Researcher: The target is adenosylcobinamide kinase from Desulfovibrionaceae.

Target sequence: MIALILGGEKSGKSDFALEYLLAAPEPRLFVATGKALDPAFRAQIQRHRQERPTDIPVAEAGADLASVLSAAKGRYACVLVDALDFWLFACRQSPDPDGHVRALLACLDSWGESDIFLVSAEIGLGPIAATSETRAFVRALGELNRAVAKRADKAWLVAAGLPLQLK

Starting nanobody, numbered sequentially along the chain: DVQLVESGGGLVQPGGSLRLSCAASGFTLSSYTNGWFRQAPGKEREFIGAITRFDGKKYYEVSEKGRFTISRDNSKNTLYLQMNSLRPEDTAVYYCAAFRLTSYGEYKEYWGQGTLVTVSS

Backbone model:
Amino acid sequence: MIALILGGEKSGKSDFALEYLLAAPEPRLFVATGKALDPAFRAQIQRHRQERPTDIPVAEAGADLASVLSAAKGRYACVLVDALDFWLFACRQSPDPDGHVRALLACLDSWGESDIFLVSAEIGLGPIAATSETRAFVRALGELNRAVAKRADKAWLVAAGLPLQLK
Amino acid sequence: DVQLVESGGGLVQPGGSLRLSCAASGFTLSSYTNGWFRQAPGKEREFIGAITRFDGKKYYEVSEKGRFTISRDNSKNTLYLQMNSLRPEDTAVYYCAAFRLTSYGEYKEYWGQGTLVTVSS
């Protein structure tokens, strides 16, 4: 099933999503989209424990996220993508941003039975965009988050480390 | 004090059923993600399944799907494992666990002492 995890900067959205991934059976996959991972967070992903294995493979994805996910489809019980806002920024620096977004949405439309958790930023609640470029990005991210939420079976907003179920 | 206590283990014949209980004290079990694990002698601890604290989503190890069922009774602060169609290879010490990531990214976990399940003729 598909879940969208929204939150602001330092909201705990990635920790929330990682707890789901840690509760899932193997095989599991973490897909990093160019976000700098906090060392403590990266250690949780890569740690191996005698009592419970927590070593989870990490795949790096740029604008090619849809290709990475299509190759992963059906091979993993659970996939975590962190994060769509970083991915969208990378897409908007490439020649065909809309093509990459369409490919991601098509991949989600055919995702199948395994779980996928997509972390994204909720930045449209704040008052500010200092530049027209930043405002355009905030709008594009809001549109992406809406499109993903439409396809999601569950959606969450994480604020101050506390999850609120939206869907 | 925080404690998890498993019970319901014992000797059972192949093809039989057994229900394990894990009673929590000193904390609310549903405030954590809960899991069942087992460890046969000389082997690594094996994941059986989990129930998430967020929405009660249940995960099972693929090989155990359909034989084992996790449930939680929040009013009794107790986690259960229903095991059906037991086989000799299910012989192990069974552990319950409660875990979560804190808002600081730390992984908190609690474990019970375990209950022995022996499946033999």
């Amino acid at each position: 099933m598909i879940a969208l995890i929204l939150g602001g900067e330092k909201s705990g959205k990635s920790d929330f999503a990682l707890e789901y991934l840690l509760a899932a059976p193997e095989p599991r996959l973490f897909v990093a989209t160019g976000k700098a991972l906090d060392p403590a967070f990266r250690a949780q992903i890569q740690r191996h424990r005698q009592e419970r294995p927590t070593d989870i493979p990490v795949a790096e994805a740029g604008a090619d996220l849809a290709s990475v996910l299509s190759a992963a489809k059906g091979r993993y019980a659970c996939v975590l993508v962190d994060a769509l806002d970083f991915w969208l920024f990378a897409c908007r620096q490439s020649p065909d941003p809309d093509g990459h977004v369409r490919a991601l949405l098509a991949c989600l439309d055919s995702w199948g039975e395994s779980d996928i958790f997509l972390v994204s930023a909720e930045i449209g609640l704040g008052p500010i965009a200092a530049t027209s470029e930043t405002r355009a990005f905030v709008r594009a991210l809001g549109e992406l988050n809406r499109a993903v939420a439409k396809r999601a079976d569950k959606a969450w907003l994480v604020a101050a480390g506390l999850p609120l179920q939206l869907k | 004090d925080v404690q998890l206590v498993e019970s319901g283990g014992g000797l059972v014949q192949p093809g039989g059923s057994l229900r394990l209980s894990c009673a929590a004290s000193g904390f609310t079990l549903s405030s954590y993600t809960n899991g069942w694990f087992r460890q046969a002698p000389g082997k690594e601890r094996e994941f059986i399944g989990a129930i998430t604290r967020f929405d009660g989503k249940k995960y099972y190890e693929v090989s155990e799907k359909g034989r084992f069922t996790i449930s939680r009774d929040n009013s009794k602060n107790t986690l259960y494992l229903q095991m059906n169609s037991l086989r000799p290879e299910d012989t192990a010490v069974y552990y319950c666990a409660a875990f979560r990531l804190t808002s600081y990214g730390e992984y908190k976990e609690y474990w019970g002492q375990g209950t022995l399940v022996t499946v033999s003729s």

Modeller: All the structures and changes in binding here come from computation, not measurement.

Researcher: The binder's R53, in CDR2, lies against the target's E19 and forms a salt bridge with it. What does R53M do?

Modeller: Predicted binding is greatly reduced, and no reliable bound arrangement emerges. Methionine keeps much of arginine's length but has no charge, so the lost pairing with E19 is the likely cause.

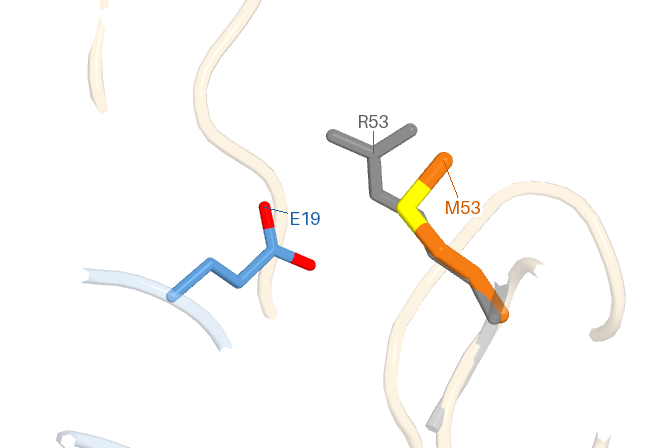
R53M beside the target's E19, overlaid on the earlier design's pose, with the old side chain gray, the new one orange and the target's residue blue. These views use one predicted model apiece and draw its polar contacts as dashes; the text counts only contacts that most of the models share.

Researcher: The binder's D55, also in CDR2, hydrogen bonds to the target's Y20, rests against W156 and forms a salt bridge with K154. How does D55M compare?

Modeller: Predicted binding is essentially unchanged, so the starting design remains the current lead. M55 only grazes the target's Y20, W156, P163 and Q165. Elsewhere, the binder's T33 and K57 lose polar bonds, while T33, A50 and T52 gain packing, which may offset the losses.

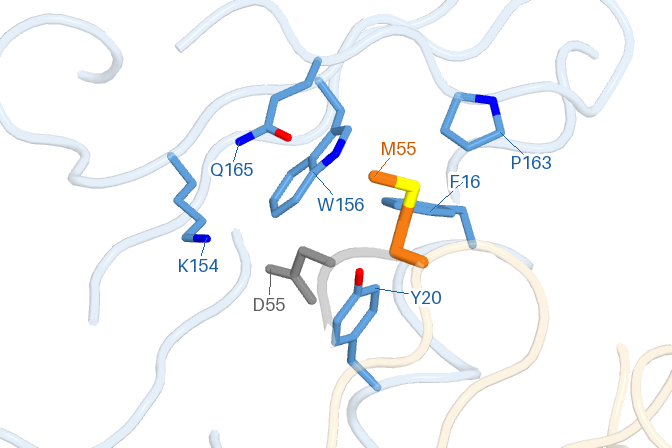
D55M with the target's Y20, K154, W156, P163 and Q165.

Researcher: What about Y59V? This CDR2 tyrosine covers the target's A23, A24 and P25 and hydrogen bonds to D115.

Modeller: It comes out far behind in the prediction, with no dependable placement on the target. Valine has no hydroxyl for D115 and is probably too short to cover that patch.

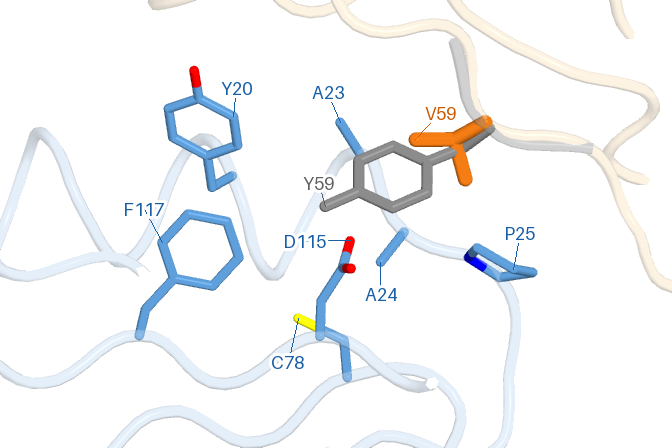
Y59V overlaid on the earlier pose, near the target's A23, A24, P25 and D115.

Researcher: In the binder's CDR3, F99 touches the target's A23, and Y107 touches its L22 and R49. What if F99Y and Y107F come together?

Modeller: The pair is computed to be strongly unfavorable. One ring gains a hydroxyl and the other loses one, but the complex is too uncertain to show why that matters, and neither substitution can be blamed alone.

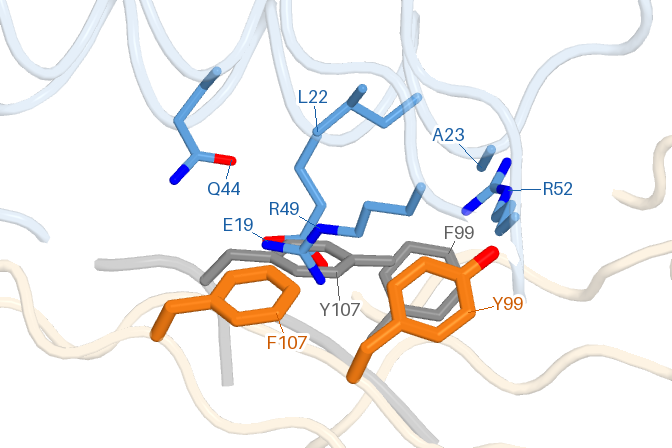
F99Y and Y107F overlaid on the earlier pose, with the target's L22, A23 and R49.

Researcher: L101 in CDR3 contacts the target's helical residues D15, L18, E19, L22 and Q44, and its backbone hydrogen bonds to E19. How does L101I fare?

Modeller: It is a far better predicted binder and becomes the current lead. I101 keeps the backbone bond and the packing with D15, L18 and E19, but gives up L22 and Q44, so contacts alone do not explain the gain. Isoleucine branches closer to the backbone and might steady the loop.

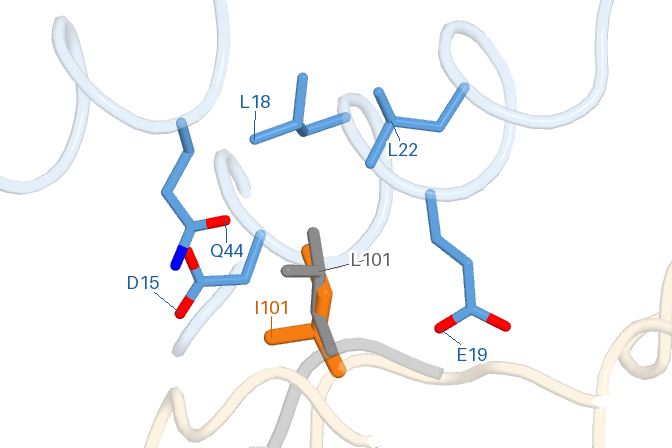
L101I with the target's D15, L18, E19, L22 and Q44.

Researcher: With I101 in place, the binder's R53 still pairs with the target's E19, and F99 meets the target's L22 and A23. What follows from R53F plus F99V?

Modeller: Together they are expected to reduce affinity sharply, and the variant finds no convincing position. Removing the charge at 53 echoes R53M, though losing the ring at 99 could also contribute.

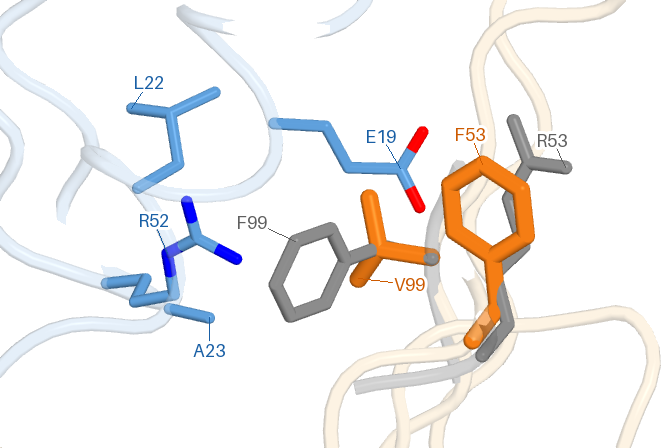
R53F and F99V overlaid on the earlier pose, with the target's E19, L22 and A23.

Researcher: K57 in CDR2 lies along the target's M1 and Y20 and forms a salt bridge with D115, while G105 in CDR3 just brushes the target's D15. What about K57E with G105D?

Modeller: That variant falls far behind in the prediction, and its binding geometry is unresolved. Each substitution puts a negative charge near a target aspartate, so repulsion at either site is plausible.

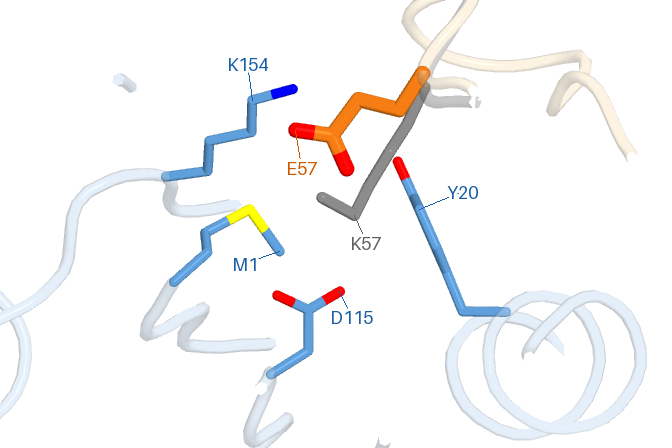
K57E overlaid on the earlier pose, with the target's M1, Y20, D115 and K154.

Researcher: F54 in CDR2 nestles among the target's F16, E19, Y20, W156 and P163. Suppose F54L comes with Y59N, replacing the tyrosine that spans the target's A23 to P25 and D115.

Modeller: Predicted binding is reduced. L54 reaches only F16 and Y20. N59 touches P25 and hydrogen bonds to the backbone of A23, but loses D115. Both smaller side chains cover less of the target, a likely cost that cannot be apportioned between them.

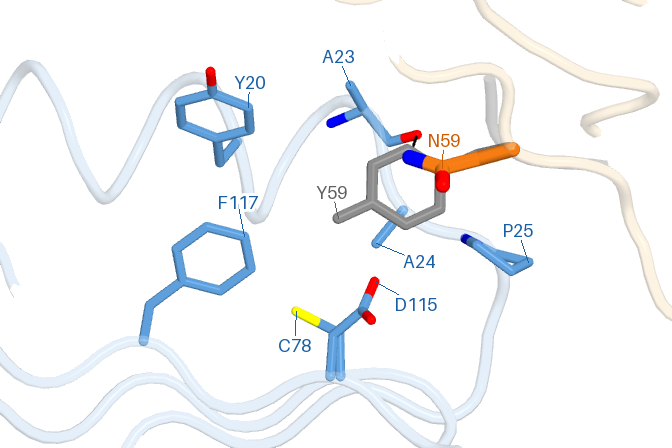
Y59N with the target's A23, A24, P25 and D115.

Researcher: The binder's A50, in CDR2, sits against the target's A23. How does A50E do?

Modeller: It is a much poorer predicted binder, without a trustworthy bound structure. A close contact between two alanines probably leaves little room for a larger, charged group that prefers water.

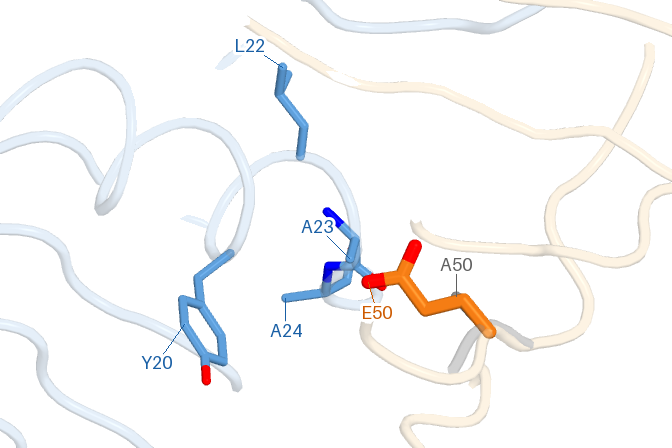
A50E overlaid on the earlier pose, with the target's Y20, L22, A23 and A24.

Researcher: Nearby in CDR2, T52 leans on the target's Y20. What is the effect of T52I?

Modeller: Predicted binding is improved, and the current lead now carries both T52I and L101I. I52 still meets Y20, and the binder's framework E44 gains contact with the target's P53. Isoleucine retains threonine's branching while offering more nonpolar surface, which may suit the aromatic ring better.

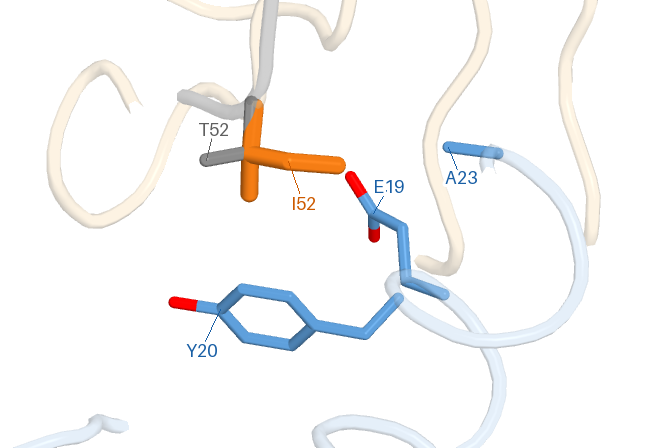
T52I with the target's E19, Y20 and A23.

Researcher: E109 in CDR3 sits close to another negative charge, the target's E51. What happens with E109Y?

Modeller: It comes out about level in the prediction and is not carried forward. Y109 rests against E51, and the binder's W111 gains a hydrogen bond to that same residue, but the binder's E44 loses the target's P53. Any relief from repulsion seems too small to matter alone, or is offset by other shifts.

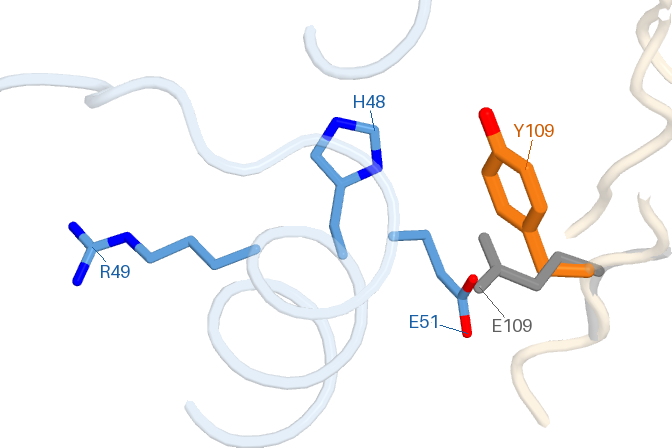
E109Y with the target's H48, R49 and E51.

Researcher: Consider F54P with R100N. The binder's F54 occupies the largely aromatic patch around the target's F16, Y20 and W156, whereas R100 in CDR3 hardly reaches the target's E19.

Modeller: This combination is computed to be highly unfavorable, and no clear binding mode appears. Proline removes the aromatic ring and constrains the CDR2 backbone, which could explain it, but an effect of R100N cannot be excluded.

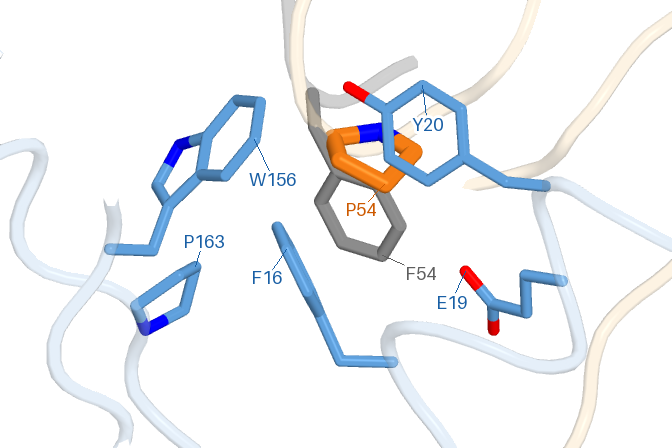
F54P with the target's F16, E19, Y20, W156 and P163.

Researcher: How does Y59V behave on the current lead, where the tyrosine still contacts the target's A23, A24, P25 and D115?

Modeller: Predicted binding is again greatly reduced. V59 merely skims A23 and P25 and has no bond to D115, while the binder's D55 and K57 lose their packing against the target's Y20. The tyrosine may therefore help seat its CDR2 neighbors as well.

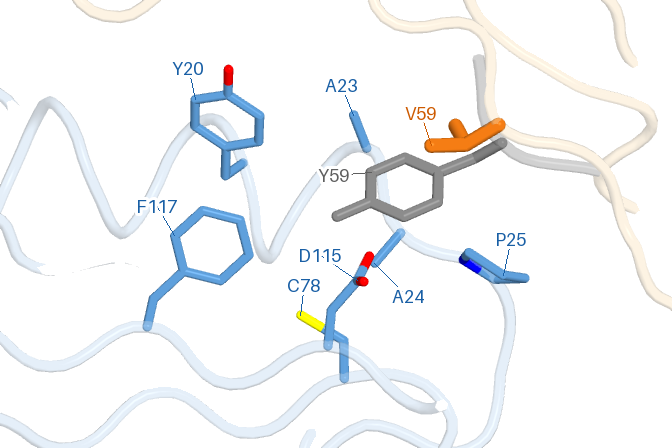
Y59V with the target's Y20, A23, A24, P25 and D115.

Researcher: Y107 in CDR3 now touches the target's L22, Q44 and R49. What does Y107L give?

Modeller: Expected affinity stays about the same, so the current lead stands. Of those partners, L107 keeps only R49, and the binder's E44 and S103 also lose contacts. The tyrosine appears dispensable, though the contacts do not show why these losses cost so little.

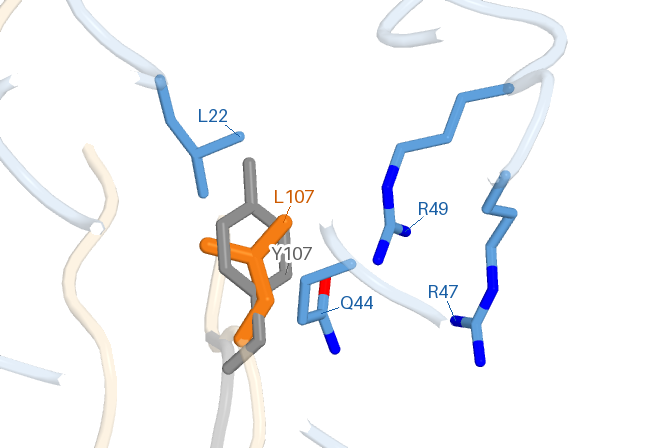
Y107L with the target's L22, Q44, R47 and R49.

Researcher: And K57G, replacing the binder lysine that meets the target's M1, Y20 and D115?

Modeller: It is expected to reduce affinity substantially. G57 makes no lasting contact with the target, and the binder's D55 loses its packing on Y20. The missing side chain is the probable cause, perhaps compounded by glycine's flexibility.

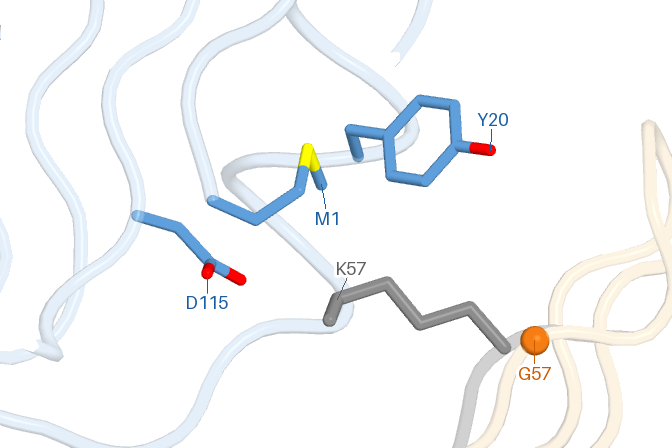
K57G with the target's M1, Y20 and D115.

Researcher: What if K57Y replaces that same lysine, alongside Y107L at the contact with the target's L22, Q44 and R49?

Modeller: Predicted binding is about unchanged, and neither substitution is kept. Y57 preserves contact with the target's M1 and Y20 and hydrogen bonds to D115, while L107 makes only glancing contacts. Since Y107L alone is neutral, position 57 apparently can do without a positive charge if its side chain supplies packing and a polar partner for D115.

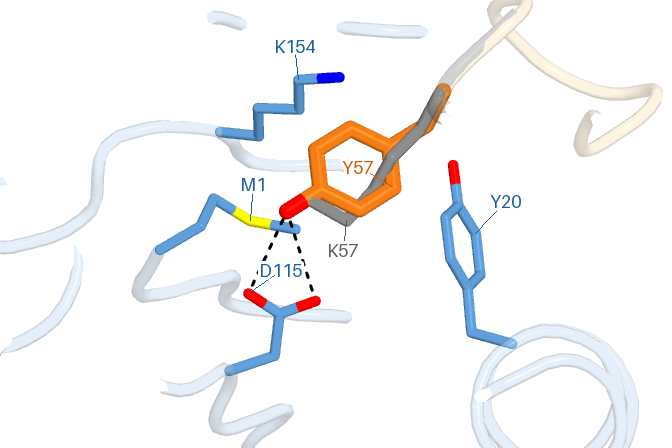
K57Y with the target's M1, Y20, D115 and K154.

Researcher: What about Y107L together with E109Y? In the current lead, Y107 lies against the target's L22, Q44 and R49, and E109 is near the target's E51.

Modeller: This variant comes out ahead in the prediction and becomes the current lead. L107 contacts the target's L22, Q44, R47 and H48, while Y109 lies against R47 and E51 and hydrogen bonds to H48. In the binder's framework, R45 gains a salt bridge and W111 a hydrogen bond to the target's E51, and E61 bonds to the backbone of the target's E26. The binder's F54, F99 and S103 lose some packing.

Each substitution alone is neutral on the same background, so the gain belongs to the pair. Perhaps the smaller leucine lets the new tyrosine settle against the target's helix.

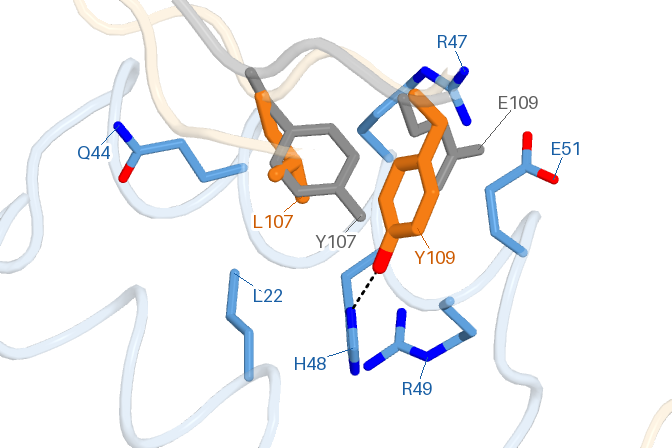
Y107L and E109Y with the target's L22, Q44, R47, H48, R49 and E51.

Researcher: Which design is best overall?

Modeller: The one carrying T52I, L101I, Y107L and E109Y. It is a far better predicted binder than the start, and its interface is modelled with confidence.

Its sequence: DVQLVESGGGLVQPGGSLRLSCAASGFTLSSYTNGWFRQAPGKEREFIGAIIRFDGKKYYEVSEKGRFTISRDNSKNTLYLQMNSLRPEDTAVYYCAAFRITSYGELKYYWGQGTLVTVSS

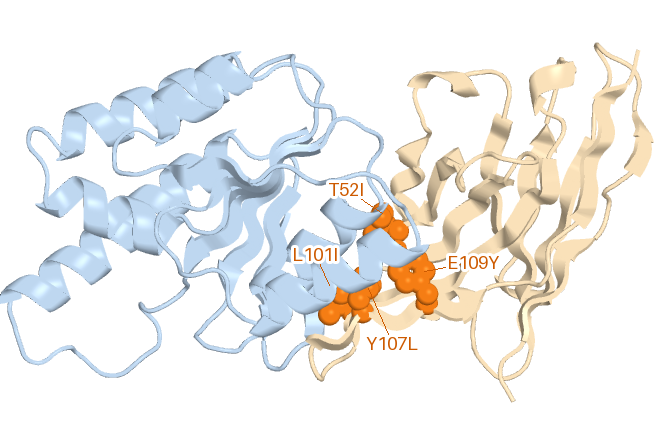
The whole final complex, with the target pale blue, the binder pale orange and the side chains that differ from the start as orange spheres.

Researcher: What does this target want from a binder?

Modeller: The predictions favor nonpolar packing along the target's helix from D15 to A23, supported by polar partners for its acidic residues. In the binder's CDR2, that means isoleucine at 52 against the target's Y20, arginine at 53 for E19, a long hydrogen bond donor such as lysine or tyrosine at 57 for D115, and tyrosine at 59 to span A23 to P25 and reach D115. Binder position 55 tolerates methionine. Phenylalanines at 54 and 99 look worth keeping, although that evidence comes only from paired substitutions.

In CDR3, they favor isoleucine over leucine at 101, and leucine at 107 together with tyrosine at 109 against the target's Q44 to E51 stretch. They disfavor removing the charge at binder position 53, cutting back the side chains at 57 or 59, and placing glutamate at 50. New acidic groups facing the target's D15 or D115 are probably also best avoided.